Edits to a minibinder against a UspA domain protein

The target was the UspA domain-containing protein from Leuconostoc fallax: MINTIVIPTDGSDTALRAIKYGIGLAKKFDAKIIIVSVIQYPIVTAHTGGPILYEPISDGFDKAANENVSEAIDLIKAEGVAYDALIEKGDPRFVLTTQVVDQFHPDLIVMGKTGTNALTRLLIGSTARYVAENAETNVLLVK

The starting design was a 64-residue minibinder: ENYELIDIEYDEDFDDDQLHKFYNWAKEQGYIPLSYAEDEDGNHYILVRKPDGKLVVFRIKVIR

Modelled complex:
Amino acid sequence: MINTIVIPTDGSDTALRAIKYGIGLAKKFDAKIIIVSVIQYPIVTAHTGGPILYEPISDGFDKAANENVSEAIDLIKAEGVAYDALIEKGDPRFVLTTQVVDQFHPDLIVMGKTGTNALTRLLIGSTARYVAENAETNVLLVK
Amino acid sequence: ENYELIDIEYDEDFDDDQLHKFYNWAKEQGYIPLSYAEDEDGNHYILVRKPDGKLVVFRIKVIR
């Protein structure tokens, strides 16, 4: 039985395809969708003297996350599917396998096979691979 | 940003399995992983926030 589906979004085309696929599943199972956007703290490693950290502040990072979530919600709402949304600052690997699972206890995580950095659709993105290998929740990777 | 840098030498690849073990350890300490990155030299960087709010970067240097 599938009652709660978590779908992370990073604004990529593959994330959008995952959302559309998840909507189809949610309609079949009468399930709720939780849209999750994760804002990762930037680490700059190209500088001498060690890594430089930038705390994600409410400007470009927050705007992009809100736009991605708003786009997903518009699609979900148009199809009459129950939904909720979460914007979290943190490591997406940890957020999706631990924090989201502890908070929502999803039956399924539906996510894009690749992220924004994929050069080909034959590769599995590092976040998707980590989540598929380590989440206690079943994971569906969408091409 | 102000952070403590902790260097860790690792004599094997730091793969997803090792990262998962690190996250579990971090959770047990009350640390919250905030970011992960790799540089071109094969070093792995894990940013965490400690319970007292202070930031730590673990730099994992893979040696072989």

The site had a helical side, including target R93, F94, T98, D102 and Y130, and a side made of strands and loops, including target Q40, Y41, I43, T45, P51 and L53. The binder's first helix lay against the helical side, while its N-terminal loop and strands covered the other. Binder P33 and L34, in the second strand, made backbone hydrogen bonds with target D91.

All structures and outcomes here were predicted by a model, and none was measured. Each mutant was made from the working design, the best up to that point, and compared with it.

V57F left the binder's predicted hold on the target about as it was. In the binder's fourth strand, valine had packed against target L53, whereas phenylalanine reached target I43 and P51. Binder E1 lost its backbone hydrogen bond to L53, and binder Y3 its packing there. One set of contacts seemed to have been traded for another, and V57 stayed.

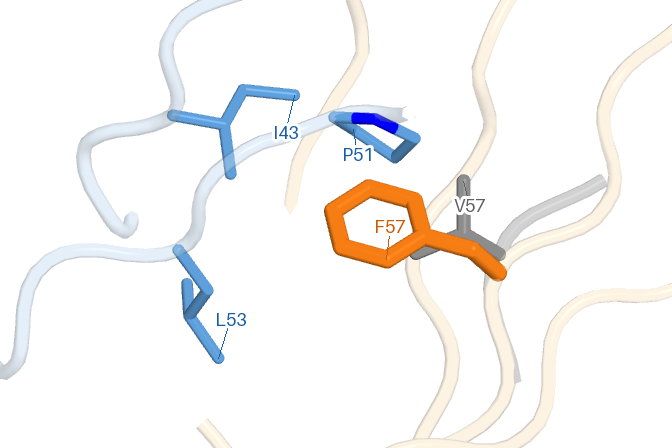
V57F near target I43, P51 and L53, with the old side chain gray, the new one orange and target residues blue. In every panel, a dashed line is a polar contact in that particular model; the text goes by what most predictions agree on, which may be fewer bonds.

After L34Q+Y36H, the modelled interface was plausibly less stable. Both positions lay in the binder's second strand. Glutamine kept the backbone bond to target D91 but lost leucine's packing on target Y41. Histidine hydrogen-bonded to target R93, and the backbone bond from position 36 to target Q40 disappeared. Losing a nonpolar partner for Y41 may have mattered, but the edits could not be separated. Neither was kept.

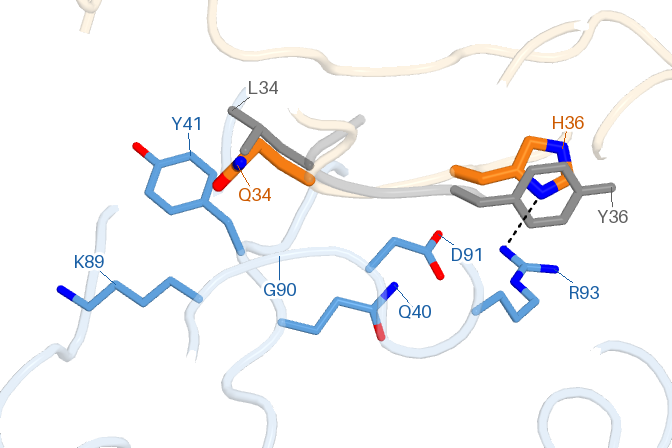
L34Q+Y36H with target Q40, Y41, D91 and R93.

The D17Q edit boosted predicted affinity. Neither side chain at this position in the binder's first helix touched the target steadily. Elsewhere, binder E1 gained packing on target E55, and binder Y23 shifted its packing from target R93 to D91. These contacts did not explain the gain, though removing a charge from a run of aspartates could have steadied the helix. D17Q entered the working design.

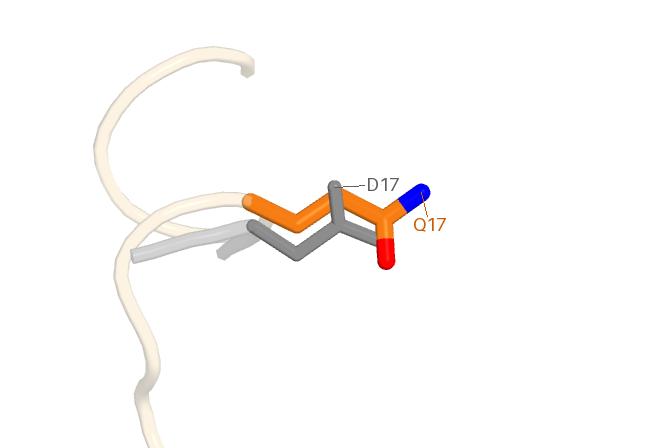
D17Q, with no target residue close enough to be drawn.

S35D+L47V loosened the predicted hold. Serine, in the binder's second strand, had hydrogen-bonded to target Q40 and the backbone of target Y41. Aspartate, which normally cannot donate a side-chain hydrogen bond, made neither, though it still packed on Y41 and target I43. In the third strand, the shorter valine kept target L53 but exchanged Y41 for I43. Either edit could have weakened the fit around Y41, and both were dropped.

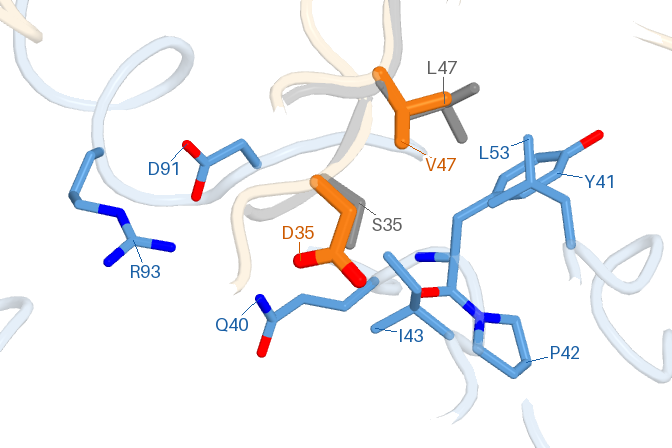
S35D+L47V with target Q40, Y41, I43 and L53.

With E40Q, the modelled interface was plausibly as stable as before. The glutamate, in a binder loop, had packed against target H47 and hydrogen-bonded to it, while glutamine found no steady partner. That contact apparently contributed little, as is common for exposed polar pairs that compete with water. E40 remained.

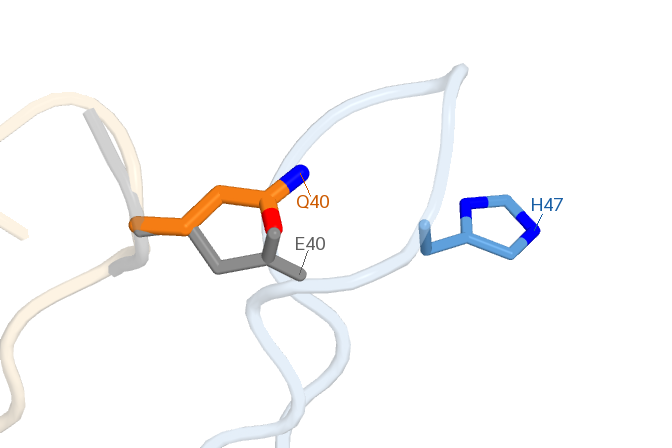
E40Q beside target H47.

K27L+L34Y severely compromised predicted affinity. In the binder's first helix, leucine preserved lysine's packing on target F94 and T98 but not its salt bridge to target D102. Tyrosine at 34 retained the contacts with target Y41 and D91, yet neighboring binder S35 and Y36 lost contacts with target Q40. The larger ring may have displaced the strand, although the pair did not isolate that effect. Both edits were discarded.

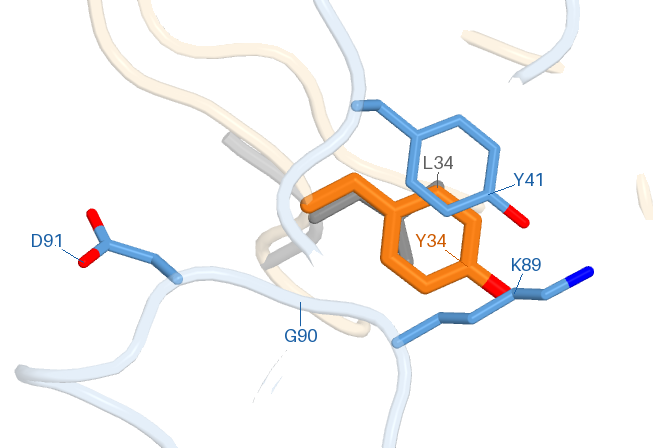
L34Y with target Y41, K89, G90 and D91.

L47K left the predicted hold far looser. Leucine in the binder's third strand had rested against target Y41 and L53. With lysine, the model could not place the binder reliably, so there were no new contacts to interpret. A charge was probably costly on this nonpolar patch, where it would give up water without an obvious partner. L47 was retained.

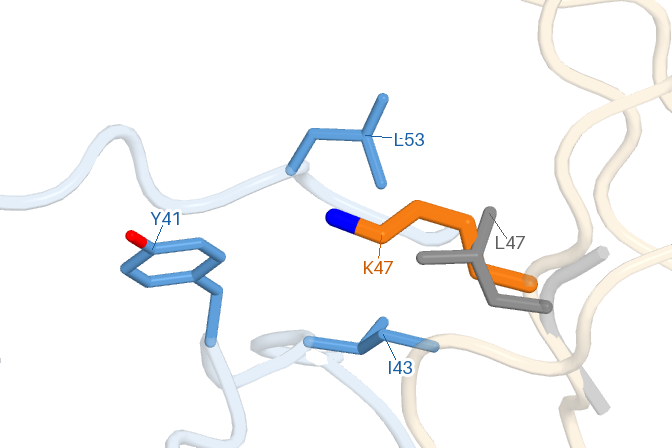
L47K with target Y41, I43 and L53.

The modelled interface after Y3L was plausibly much less stable. Tyrosine in the binder's N-terminal loop had packed on target P51 and L53 and hydrogen-bonded to the P51 backbone. Leucine only grazed those residues, and binder V57 also came away from L53. New packing by binder L5 on P51 and binder L19 on target R93 did not compensate. The site seemed to favor tyrosine's reach, ring and hydroxyl, and Y3 stayed.

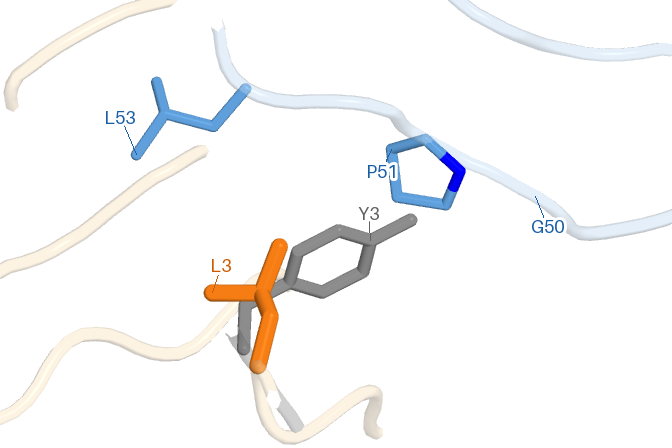
Y3L with target G50, P51 and L53.

L34F sharply reduced predicted affinity. Phenylalanine packed on target K89 and G90, giving up both leucine's contact with target Y41 and the backbone bond to target D91. Binder S35 also lost its packing on target Q40 and Y41. This single edit suggested that an aromatic ring fitted poorly at 34 and disturbed the strand, which might also account for K27L+L34Y. Leucine was kept.

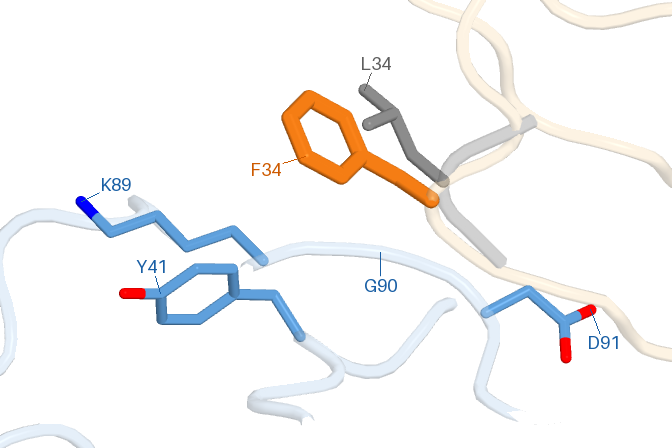
L34F with target Y41, K89, G90 and D91.

K27S+Y36L left the predicted hold roughly unchanged. Serine still touched target F94 but lost the packing on target T98 and the salt bridge to target D102. Leucine at 36 packed on target R93, and the backbone bond to target Q40 was lost. Unless the edits offset each other, neither original side chain was essential, which pointed further toward position 34 in the earlier pairs. The working design was unchanged.

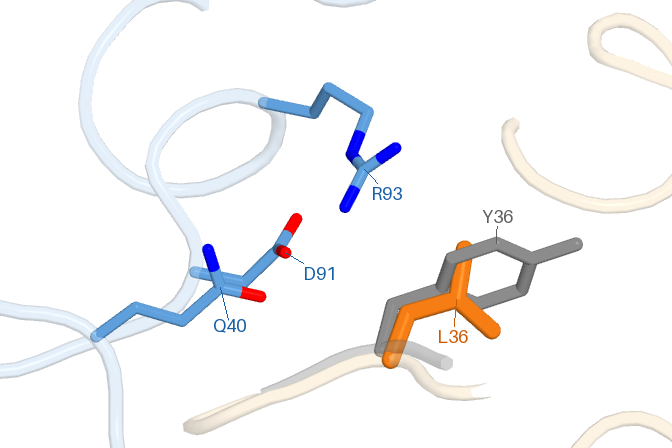
Y36L with target Q40, D91 and R93.

After E40F, the interface was predicted to be about as stable as before. The ring made no steady target contact in place of glutamate's bond to target H47, and binder Y23 lost its packing on target Y130. With both an amide and a ring tolerated, this loop position seemed to matter little. The edit was not adopted.

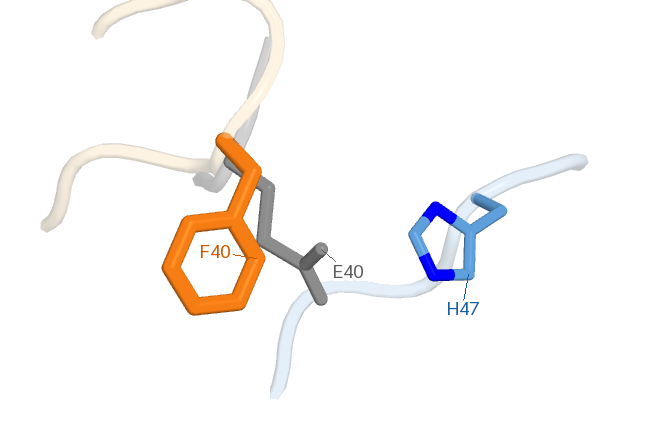
E40F beside target H47.

L5F+E40D compromised predicted affinity. Leucine in the binder's first strand had only brushed target P51, and neither the new phenylalanine nor the aspartate contacted the target steadily. Binder Y3 also lost its hydrogen bond and packing with P51. Since losing the contact with target H47 had been tolerated before, disturbance of Y3 by nearby F5 was the likelier cause, though unproven. Both edits were dropped.

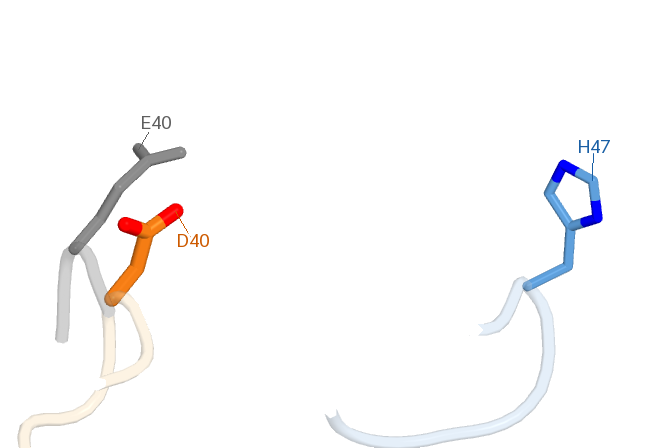
E40D beside target H47.

E1R+A37N tightened the predicted hold. The binder's N-terminal glutamate had sat against the like-charged target E55, whereas arginine made no steady contact. In the second strand, alanine's packing on target I43 gave way to a hydrogen bond from asparagine to the I43 backbone. Contacts from binder S35 and Y36 to target Q40, and binder Y23 to target Y130, were lost. Relieved repulsion, the new bond or both could have helped, and the pair was carried forward.

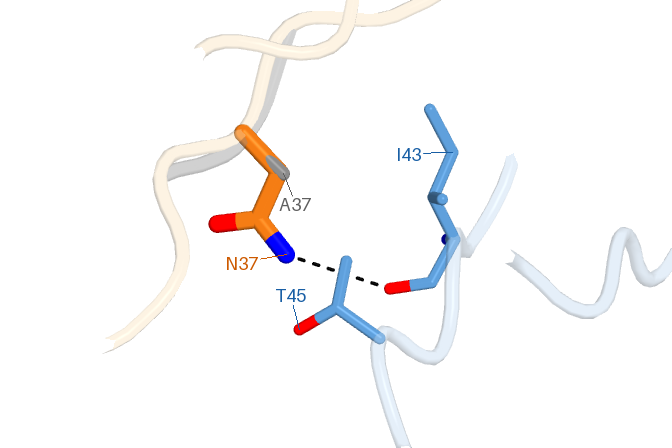
A37N with target I43 and T45.

With L19F+Y23M, the modelled interface was plausibly far less stable. Both edits lay in the binder's first helix. Phenylalanine at 19 kept target Y130 and added target R93. Methionine packed on target D91 and F94 but lacked tyrosine's hydrogen bond to D91. Binder D16 lost its packing on Y130, and binder K27 on F94. Added bulk at 19 or loss of the ring at 23 may have shifted the helix. Neither edit was kept.

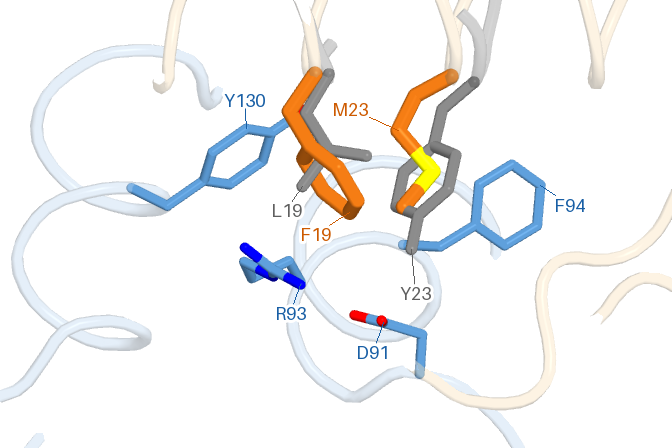
L19F+Y23M with target D91, R93, F94 and Y130.

N37D largely spared predicted affinity. Aspartate lost asparagine's hydrogen bond to the backbone of target I43 and only skimmed I43 and target T45, while binder S35 regained a hydrogen bond to target Q40. Either that compensated or the asparagine bond was worth little, so the earlier gain could not be credited to it. N37 stayed.

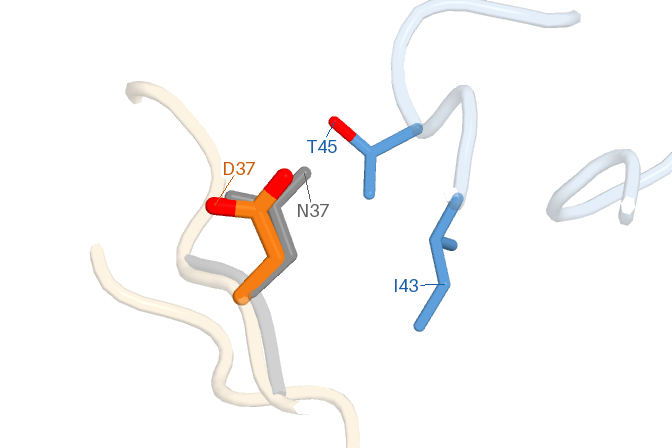
N37D with target I43 and T45.

Y23F left the predicted hold much as it was. Removing the hydroxyl removed the hydrogen bond to target D91, but the ring packed on target R93, F94 and Y130, and binder Y36 gained a backbone bond to D91. The hydroxyl thus appeared dispensable, making its loss an unlikely sole explanation for L19F+Y23M. The working design kept tyrosine.

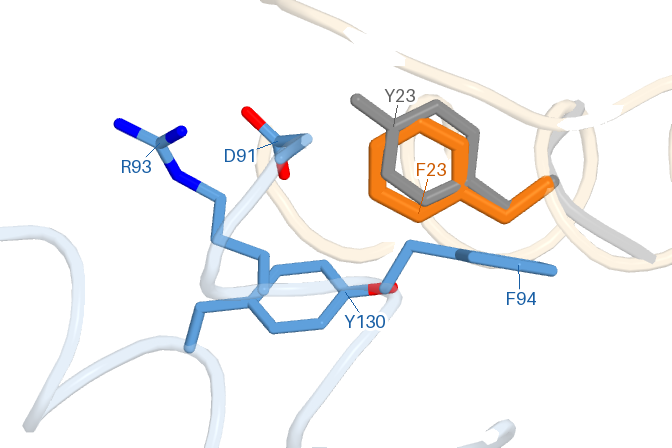
Y23F with target D91, R93, F94 and Y130.

The modelled interface after L5E+Y45I was plausibly less stable. Binder L5, by then packed on target P51, became a glutamate that scarcely reached target G49. In the third strand, isoleucine kept tyrosine's contact with P51 but not with target T45, and binder N37 lost its bond to target I43. Thinner cover over this surface may have been the cost, with neither edit's share known. Both were discarded.

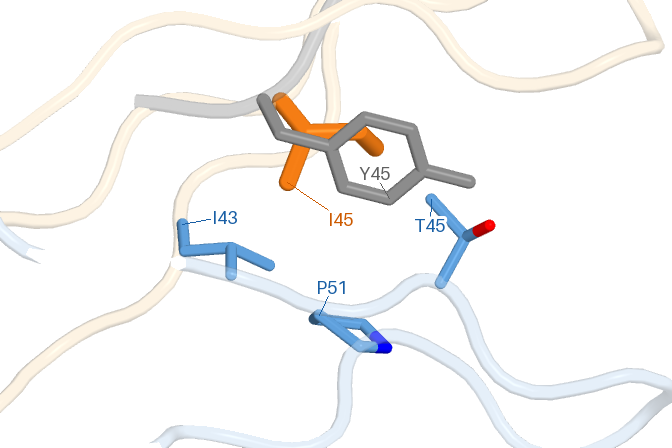
Y45I with target I43, T45 and P51.

I32F boosted predicted affinity. Isoleucine in the binder's second strand had made only glancing contact with target Q99. Phenylalanine packed on target E88, F94 and Q99, with no contacts lost elsewhere. Its ring probably filled available space beside F94 and lay against the nonpolar stretches of the two polar side chains. The edit was kept.

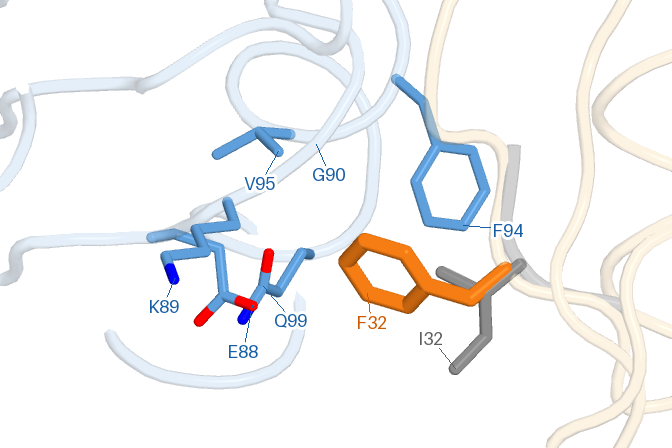
I32F with target E88, F94 and Q99.

The best design overall carried E1R+D17Q+I32F+A37N. It was predicted to bind far better than the start, with a confidently modelled interface.

Its sequence was: RNYELIDIEYDEDFDDQQLHKFYNWAKEQGYFPLSYNEDEDGNHYILVRKPDGKLVVFRIKVIR

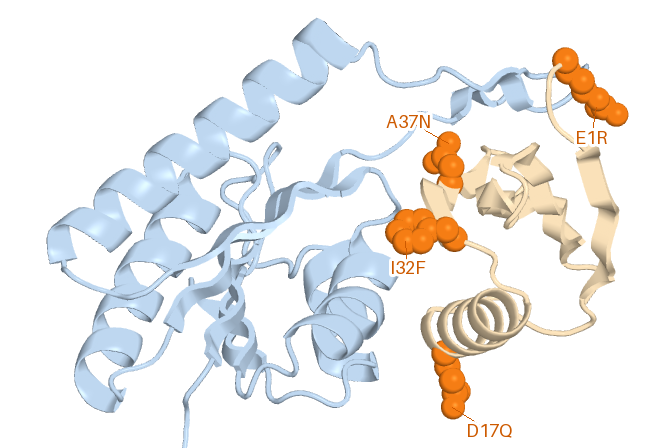
The final complex, with the target pale blue, the binder pale orange and side chains that differ from the start shown as orange spheres.

Over the target's strands and loops, the predictions favored tyrosine at binder position 3 against target P51 and L53, leucine at 47 between target Y41 and L53, and leucine at 34 against Y41, with the binder backbone bonded to target D91. Leucine at 3, lysine at 47 and phenylalanine at 34 each carried a large predicted cost. Keeping binder L5, S35 and Y45 was also favored, though only on evidence from paired edits.

On the helical side, the predictions favored phenylalanine at binder position 32 beside target F94 and accepted either tyrosine or phenylalanine at 23. Binder L19 packed on target Y130, alongside the unedited D16 and H20, and L19F+Y23M was a combination to avoid. Glutamine was preferred to aspartate at 17 despite making no steady contact, and R1 with N37 was favored as a pair.

Binder position 40 tolerated varied side chains, 57 accepted a ring, and serine at 27 with leucine at 36 was about neutral. Overall, the predictions favored well-fitted nonpolar and aromatic side chains around target Y41, P51, L53 and F94, while several individual hydrogen bonds and the salt bridge to target D102 appeared dispensable.